Target, a TfoX N-terminal domain-containing protein from Alphaproteobacteria: MAVSAEYKEFLAEQLERLGPVRFRGMFGGAGVYLDDLMLGLIFDETLYFKVDDRNRADYEAEEKGPFTYEMSDGTTGALHYYEVPERLYDDPDELVQWARKAMEVMRAARAEKLARAARAAERKKAATKKQKATPAKASPSKKPSRKPKA

Starting design, a 69-residue minibinder: SKEEFRRALKEFREILAEHVAVFTTDPDEADRFLKRASREFEELQEKYGLSNKELLVMLLRYMEEHERQ

Predicted starting complex, target first:
């Protein structure tokens, strides 16, 4: 079932201090976006925020876990989106703090991806330079010439 | 079957691979593209009997993989 307009309006209001969040429909759910980054997910009228090591403990302290799945081929697993505690819906200041951490997770992921791309490009340049360079410099001849001393 | 699911996932990822950059650069272009891609996803869903949750999971796993690469 698609995410209702009423639910989206409620969340946008509660997240007002975070900024102008947008919702993008996704196969019966919706992604929650700010600054072109997906900080959250809505599915089955449940809100999830993006999580990594920096904010996971907050969710575990509230006994909240990740979005889990089982596919028709028996594949199971979990996404890195954790269920937002229901108490936060009535506390927009704290909800926004949790959402800011989810934004930090997404900004860090983008920064790490860019850093990996930059490192891969540097390794590719170095490998190409080695292939075009002359073979490794041969050791200088070790035949010491006997030089006269004056 | 497992083989059919693997084919569904491969076809799904091919649709997404053509469109990931559009999701991140131009909202108006992204909206038009999503309408077209939406038909492809609906056809895929009918062909393989996929639920909305399965398609959502396929999308989100792809997006998380894309973030790390």
């Amino acid at each position: 079932m698609a995410v209702s307009a009423e639910y989206k309006e409620f969340l946008a209001e509660q997240l007002e201090r975070l900024g102008p969040v947008r919702f993008r429909g996704m196969f019966g759910g919706a992604g929650v976006y700010l600054d072109d980054l997906m900080l959250g997910l809505i599915f089955d009228e449940t809100l999830y925020f993006k999580v990594d090591d920096r904010n996971r403990a907050d969710y575990e302290a509230e006994e909240k876990g990740p979005f889990t799945y089982e596919m028709s081929d028996g594949t199971t697993g979990a996404l890195h989106y954790y269920e937002v505690p229901e108490r936060l819906y009535d506390d927009p200041d704290e909800l926004v703090q949790w959402a800011r951490k989810a934004m930090e997770v997404m900004r860090a992921a983008r920064a790490e991806k860019l850093a990996r791309a930059a490192r891969a490009a540097e390794r590719k340049k170095a490998a190409t330079k080695k292939q075009k360079a002359t073979p490794a410099k041969a050791s200088p001849s070790k035949k010491p010439s006997r030089k006269p001393k004056a | 079957s497992k083989e059919e699911f693997r084919r569904a996932l491969k076809e799904f990822r091919e649709i997404l691979a053509e469109h990931v950059a559009v999701f991140t650069t131009d909202p108006d272009e992204a909206d038009r593209f999503l309408k077209r891609a939406s038909r492809e996803f609906e056809e895929l869903q009918e062909k393989y009997g996929l639920s909305n949750k399965e398609l959502l999971v396929m999308l989100l796993r792809y997006m998380e993989e894309h973030e790390r690469q």

The site spans target strands bearing Met26, Leu41, Phe43, Lys50, Tyr69 and Met71, loops bearing Phe27, Ser72 and His80, and a helix bearing Lys113 and Arg116. The binder meets it mainly through helix 3. All structures and binding outcomes here come from prediction, not measurement. Each mutant is compared with the parent, the best design up to that point.

## Mutant 1

What happens when binder Leu59, in helix 3, changes to Ala?

Result: The substitution is predicted to be deleterious. Leucine lies against target Met26 and Phe27, whereas alanine reaches only Phe27. The shorter side chain probably leaves this hydrophobic patch underfilled.

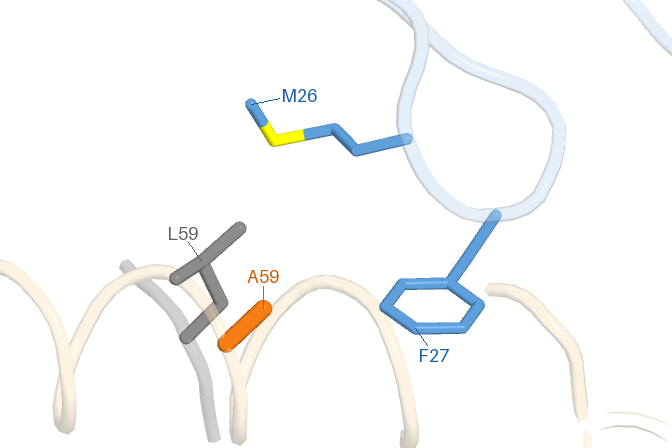
Leu59 to Ala beside target Met26 and Phe27, with the old side chain gray, the new one orange and target residues blue. Only one of the repeated predictions is pictured each time, with dashes for its possible hydrogen bonds; the description keeps to bonds found in a majority of the models.

## Mutant 2

How does the binder fare with Thr24 to Met in a loop, plus Asn52 to Val and Leu56 to Gln in helix 3?

Result: The mutant scores below the parent. Position 24 stays peripheral, and Val52 keeps the contact with target Phe27. Gln56 hydrogen-bonds to the Phe27 backbone but loses target Met26 and Leu41. A polar amide may suit this greasy surface poorly, though its effect is not isolated.

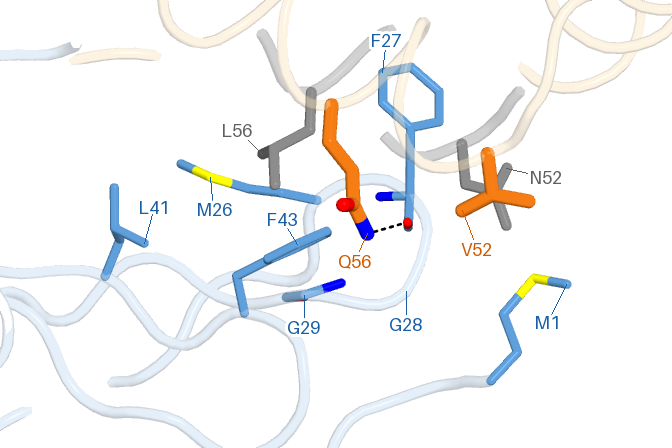
Leu56 to Gln and Asn52 to Val near target Met26, Phe27, Leu41 and Phe43.

## Mutant 3

What follows from Phe5 to Asp in helix 1, with Leu60 to Ile and Arg61 to Tyr in helix 3?

Result: The combination is predicted to be neutral, and the parent stays. Asp5 trades contacts with target Met71 and Asp73 for a hydrogen bond to Ser72, while binder Glu54 loses its hold on Met71 and Ser72. Ile60 gives up target Leu41. Tyr61 still hydrogen-bonds to target Tyr69 and adds Leu79. Gains and losses may cancel.

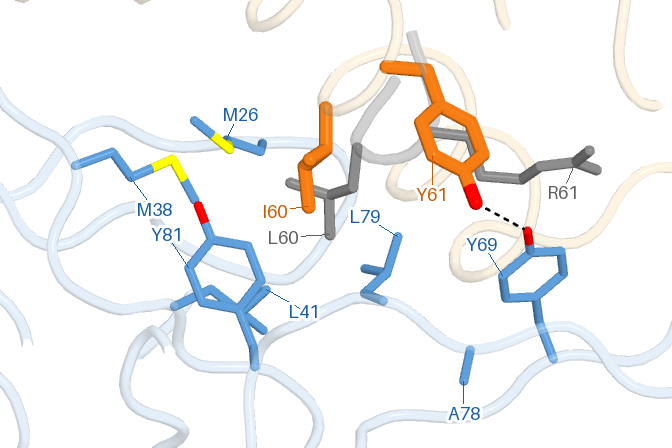
Leu60 to Ile and Arg61 to Tyr among target Met38, Leu41, Tyr69 and Leu79.

## Mutant 4

What is the effect of Asn52 to Tyr, Glu64 to Phe and His66 to Glu, all in helix 3?

Result: The predicted effect is negative. Tyr52 still meets target Phe27, and the Glu66 backbone hydrogen-bonds to target Lys113. Phe64 rests against target Tyr81 but cannot make glutamate's salt bridge to Lys50 or its hydrogen bonds to His80. A ring may fit this polar spot badly, but any of the three could be responsible.

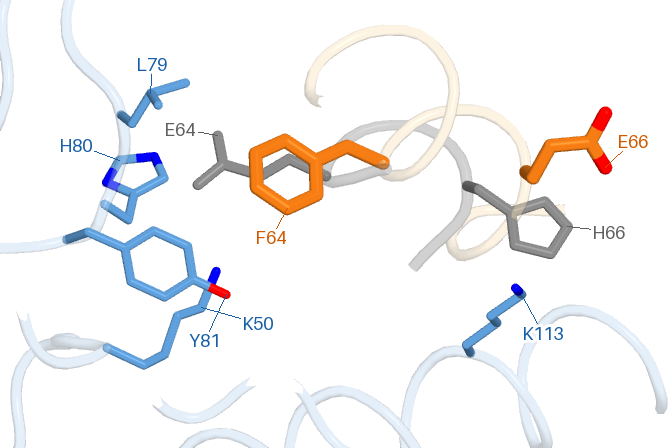
Glu64 to Phe and His66 to Glu near target Lys50, His80, Tyr81 and Lys113.

## Mutant 5

And Phe41 to Tyr in helix 2, with Lys53 to Ile and Glu67 to Ser in helix 3?

Result: These substitutions are predicted to destabilize the complex. Tyr41 retains target Phe27, and Ile53 retains target Phe43 and Phe67. The clearest change is that uncharged Ser67 forfeits the salt bridge to target Lys50, a plausible cause that this mutant cannot isolate.

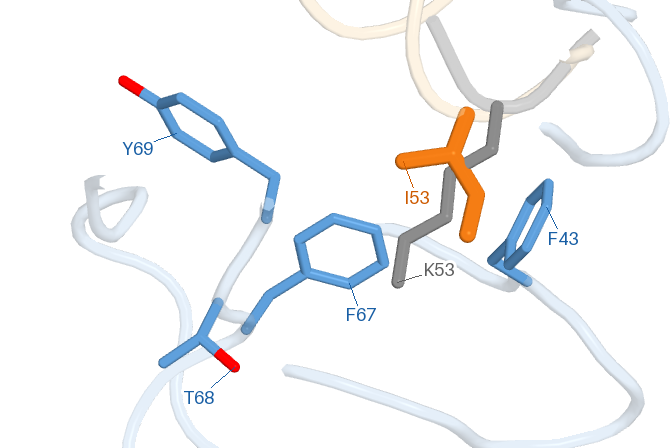
Lys53 to Ile beside target Phe43 and Phe67.

## Mutant 6

What does shortening a helix 3 acid, Glu64 to Asp, do?

Result: It is predicted to be tolerated, scoring about level with the parent, which stays. Asp64 lets go of target Lys50 and His80, while binder Val22 and Thr25 pick up target Arg24 and Asp36, respectively. Either these compensate or the original bonds contribute little.

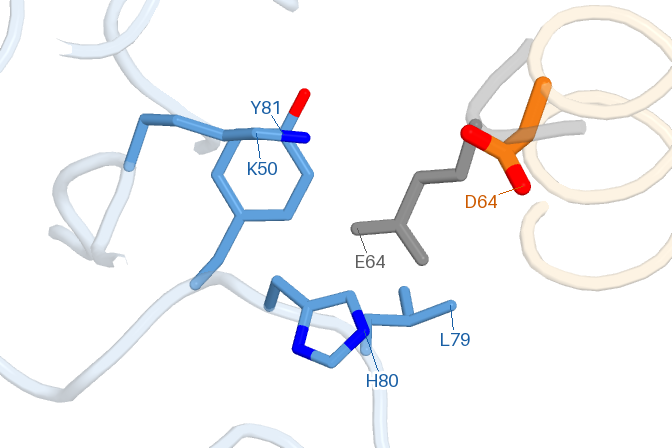
Glu64 to Asp near target Lys50 and His80.

## Mutant 7

What about Val57 to Thr, in the middle of helix 3?

Result: The substitution is predicted to be strongly beneficial, and this mutant becomes the parent. Threonine resembles valine in shape, with a hydroxyl replacing a methyl, and touches the same target residues, Tyr69 and Met71. Elsewhere, the binder's Phe23 backbone bonds to target Tyr33 and its Leu34 reaches target Met26, while its Leu60 leaves target Met38. The binder may settle differently, since the local contacts do not explain the gain.

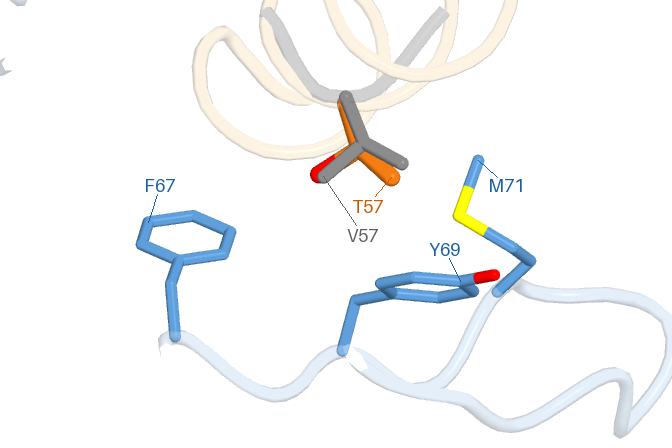
Val57 to Thr beside target Tyr69 and Met71.

## Mutant 8

With Thr57 in place, how does Glu67 to Ala, late in helix 3, compare?

Result: It is predicted to be highly damaging. Alanine loses the salt bridge to target Lys50 and the backbone hydrogen bond to target Arg116, and binder Glu64 loses its hydrogen bonds to target His80. This lone substitution suggests that Glu67 anchors the end of the helix.

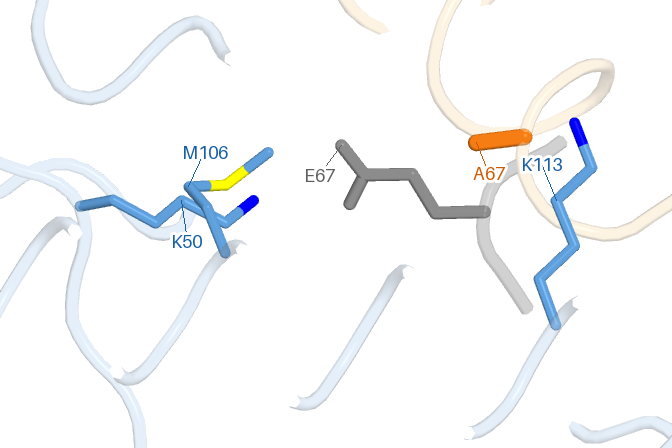
Glu67 to Ala near target Lys50 and Lys113.

## Mutant 9

What comes of Asn52 to Lys, Glu54 to Asp and Arg68 to Leu, spread along helix 3?

Result: The mutant scores far below the parent. Lys52 remains against target Phe27, and Leu68 gives up arginine's faint contacts with target His80 and Arg116. Asp54 keeps target Met71 but no longer hydrogen-bonds to Ser72, perhaps because it is too short. The blame cannot be apportioned.

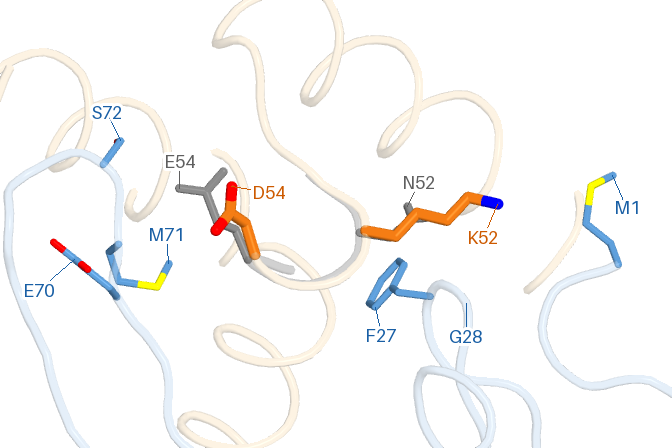
Asn52 to Lys and Glu54 to Asp near target Phe27, Met71 and Ser72.

## Mutant 10

What if the binder's last residue changes, Gln69 to Leu?

Result: The predicted effect is strongly negative. Glutamine only grazes target Lys113 and Arg116, and leucine grazes just Lys113. Binder Glu67 also loses its backbone bond to Arg116, and the Phe23 and Leu34 contacts gained with Thr57 disappear. A polar end may suit these charged neighbours, though such light contact hardly explains so large a drop.

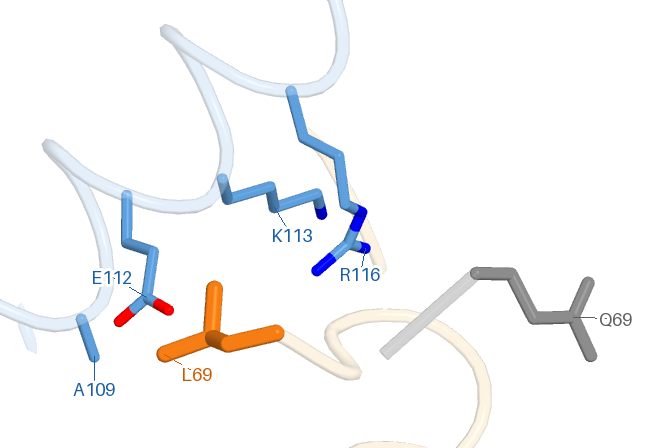
Gln69 to Leu near target Lys113 and Arg116, with the old binder laid onto the new pose.

## Mutant 11

How do Leu34 to Glu in helix 2, with Leu55 to Val and Glu67 to Asp in helix 3, play out?

Result: Together they are predicted to destabilize the complex severely. Glu34 leaves target Met26 and Phe27, while Val55 stays on Phe27. Asp67 keeps the charge but loses the salt bridge to target Lys50, suggesting that reach matters too. The lost packing at 34 may also contribute.

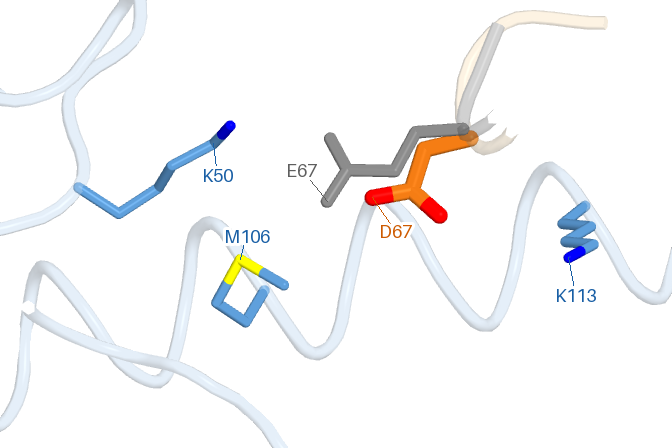
Glu67 to Asp near target Lys50 and Lys113.

## Mutant 12

What does an aromatic ring do in helix 3, as Leu55 to Phe?

Result: The substitution is predicted to be strongly deleterious. Both side chains lie against target Phe27, so the contacts offer no explanation. The rigid, bulkier ring may be hard to accommodate.

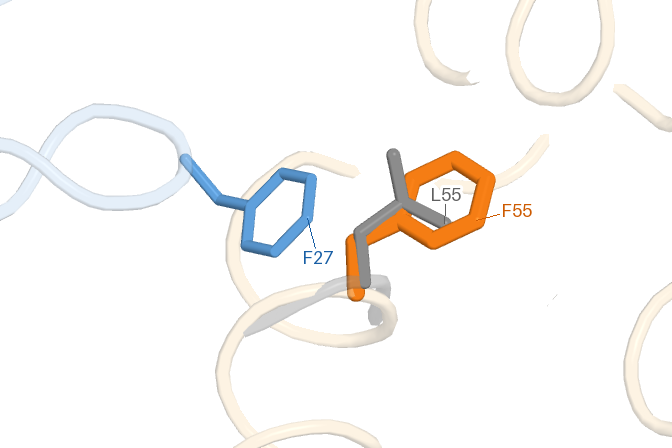
Leu55 to Phe beside target Phe27.

## Mutant 13

How does helix 3 respond to Lys53 to Arg, Leu55 to Glu and Glu64 to Asp together?

Result: The combination is predicted to be advantageous and becomes the parent. Like lysine, Arg53 lies along target Phe43 and Phe67 and hydrogen-bonds to the Thr68 backbone. Glu55 still touches target Phe27, and Asp64 bonds to target His80 but drops Lys50.

The pose shifts: in helix 1, binder Glu11 engages target Phe27 and Ile15 meets target Met26, while Phe5 leaves target Met71 and Asp73. This new seating may underlie the gain, but no single substitution can be credited.

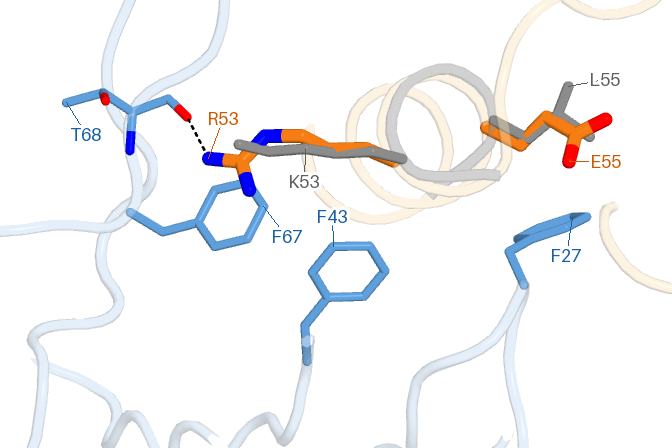
Lys53 to Arg and Leu55 to Glu near target Phe27, Phe43, Phe67 and Thr68.

## Mutant 14

What happens with Glu14 to Phe in helix 1, plus Glu54 to Pro and His66 to Asn in helix 3?

Result: The mutant scores far below the parent, and its placement is too uncertain to assign contacts. In the parent, Glu14 skims target Arg24, Glu54 holds target Met71 and Ser72, and the His66 backbone bonds to target Lys113. Proline cannot make glutamate's side-chain bonds and may distort the helix, making it a suspect, though an unproven one.

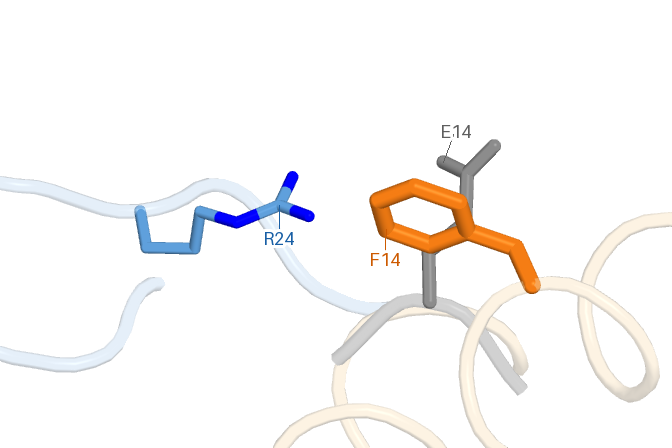
Glu14 to Phe near target Arg24, with the mutant laid onto the earlier design's pose.

## Mutant 15

What about Phe5 to Asn in helix 1, with Asn52 to Leu and the reversion Asp64 to Glu in helix 3?

Result: The set is predicted to be very damaging. Position 5 stays off the target, Leu52 adds target Met1 to Phe27, and Glu64 regains target Lys50 and fuller contact with His80. However, the pose shifts, and binder Glu11 and Ile15 lose target Phe27 and Met26. That loss may outweigh the local gains.

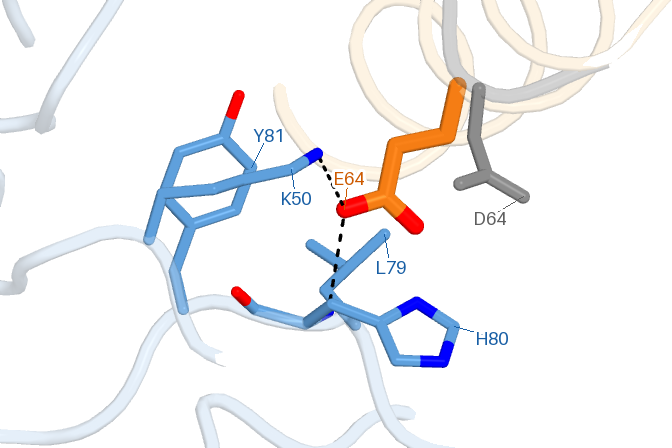
Asp64 to Glu near target Lys50, Leu79, His80 and Tyr81.

## Mutant 16

What follows from Glu14 to Tyr and Ile15 to Val in helix 1, with Asp64 to Ser in helix 3?

Result: The predicted effect is large and negative. Tyr14 makes no lasting contact, Val15 loses isoleucine's packing against target Arg24 and Met26, and Ser64 lacks the hydrogen bond to target His80. Binder Phe12 also leaves target Phe27. Helix 1 seems to loosen, though the substitutions' shares are unknown.

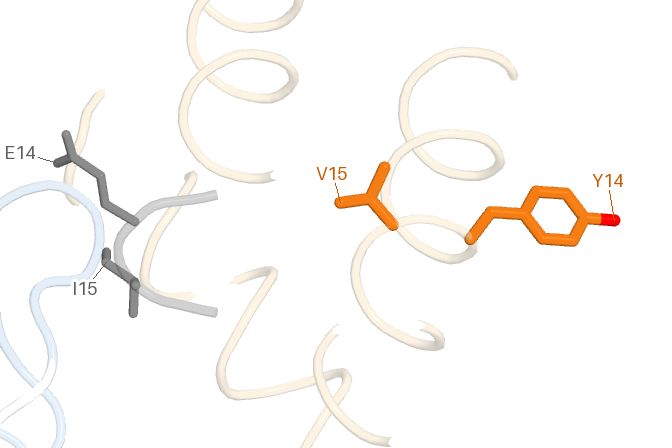
Ile15 to Val and Glu14 to Tyr, with the old binder laid onto the new pose and no target residue close enough to draw.

## What the target wants

The best design overall is mutant 13: SKEEFRRALKEFREILAEHVAVFTTDPDEADRFLKRASREFEELQEKYGLSNREELTMLLRYMDEHERQ

It carries Lys53 to Arg, Leu55 to Glu, Val57 to Thr and Glu64 to Asp, and scores far above the start, with a confidently predicted interface.

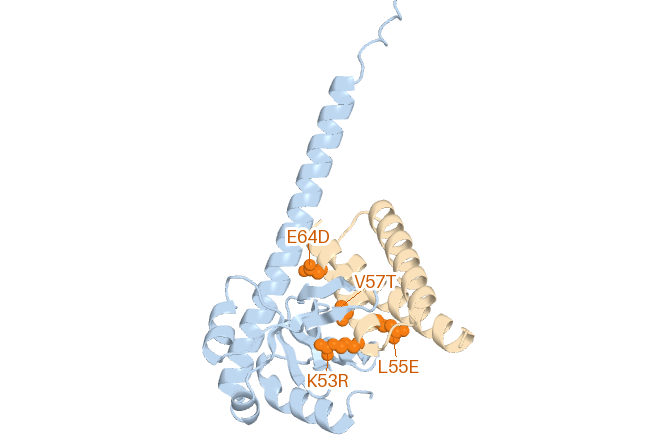
The final complex, with the target pale blue, the binder pale orange and side chains that differ from the start as orange spheres.

The predictions favor a hydrophobic core in which binder Leu56, Leu59 and Leu60 cover target Met26, Phe27, Met38, Leu41 and Phe43, helped by binder Phe12, Ile15 and Phe41. Binder Phe23 lies against the target helix around Ala109, though it is never varied.

Around that core, they favor threonine over valine at binder position 57, beside target Tyr69 and Met71, and glutamate at 67 to reach target Lys50. Binder Glu54, bonded to target Ser72, and the polar Gln69 also appear worth keeping. Arg53, Glu55 and Asp64 are favored as a set.

The predictions disfavor alanine at binder positions 59 and 67, phenylalanine at 55 and leucine at 69. Less certainly, since they come only in combinations, they disfavor glutamine at 56, a shorter side chain at 15 or 54, and any of the replacements tried at 52.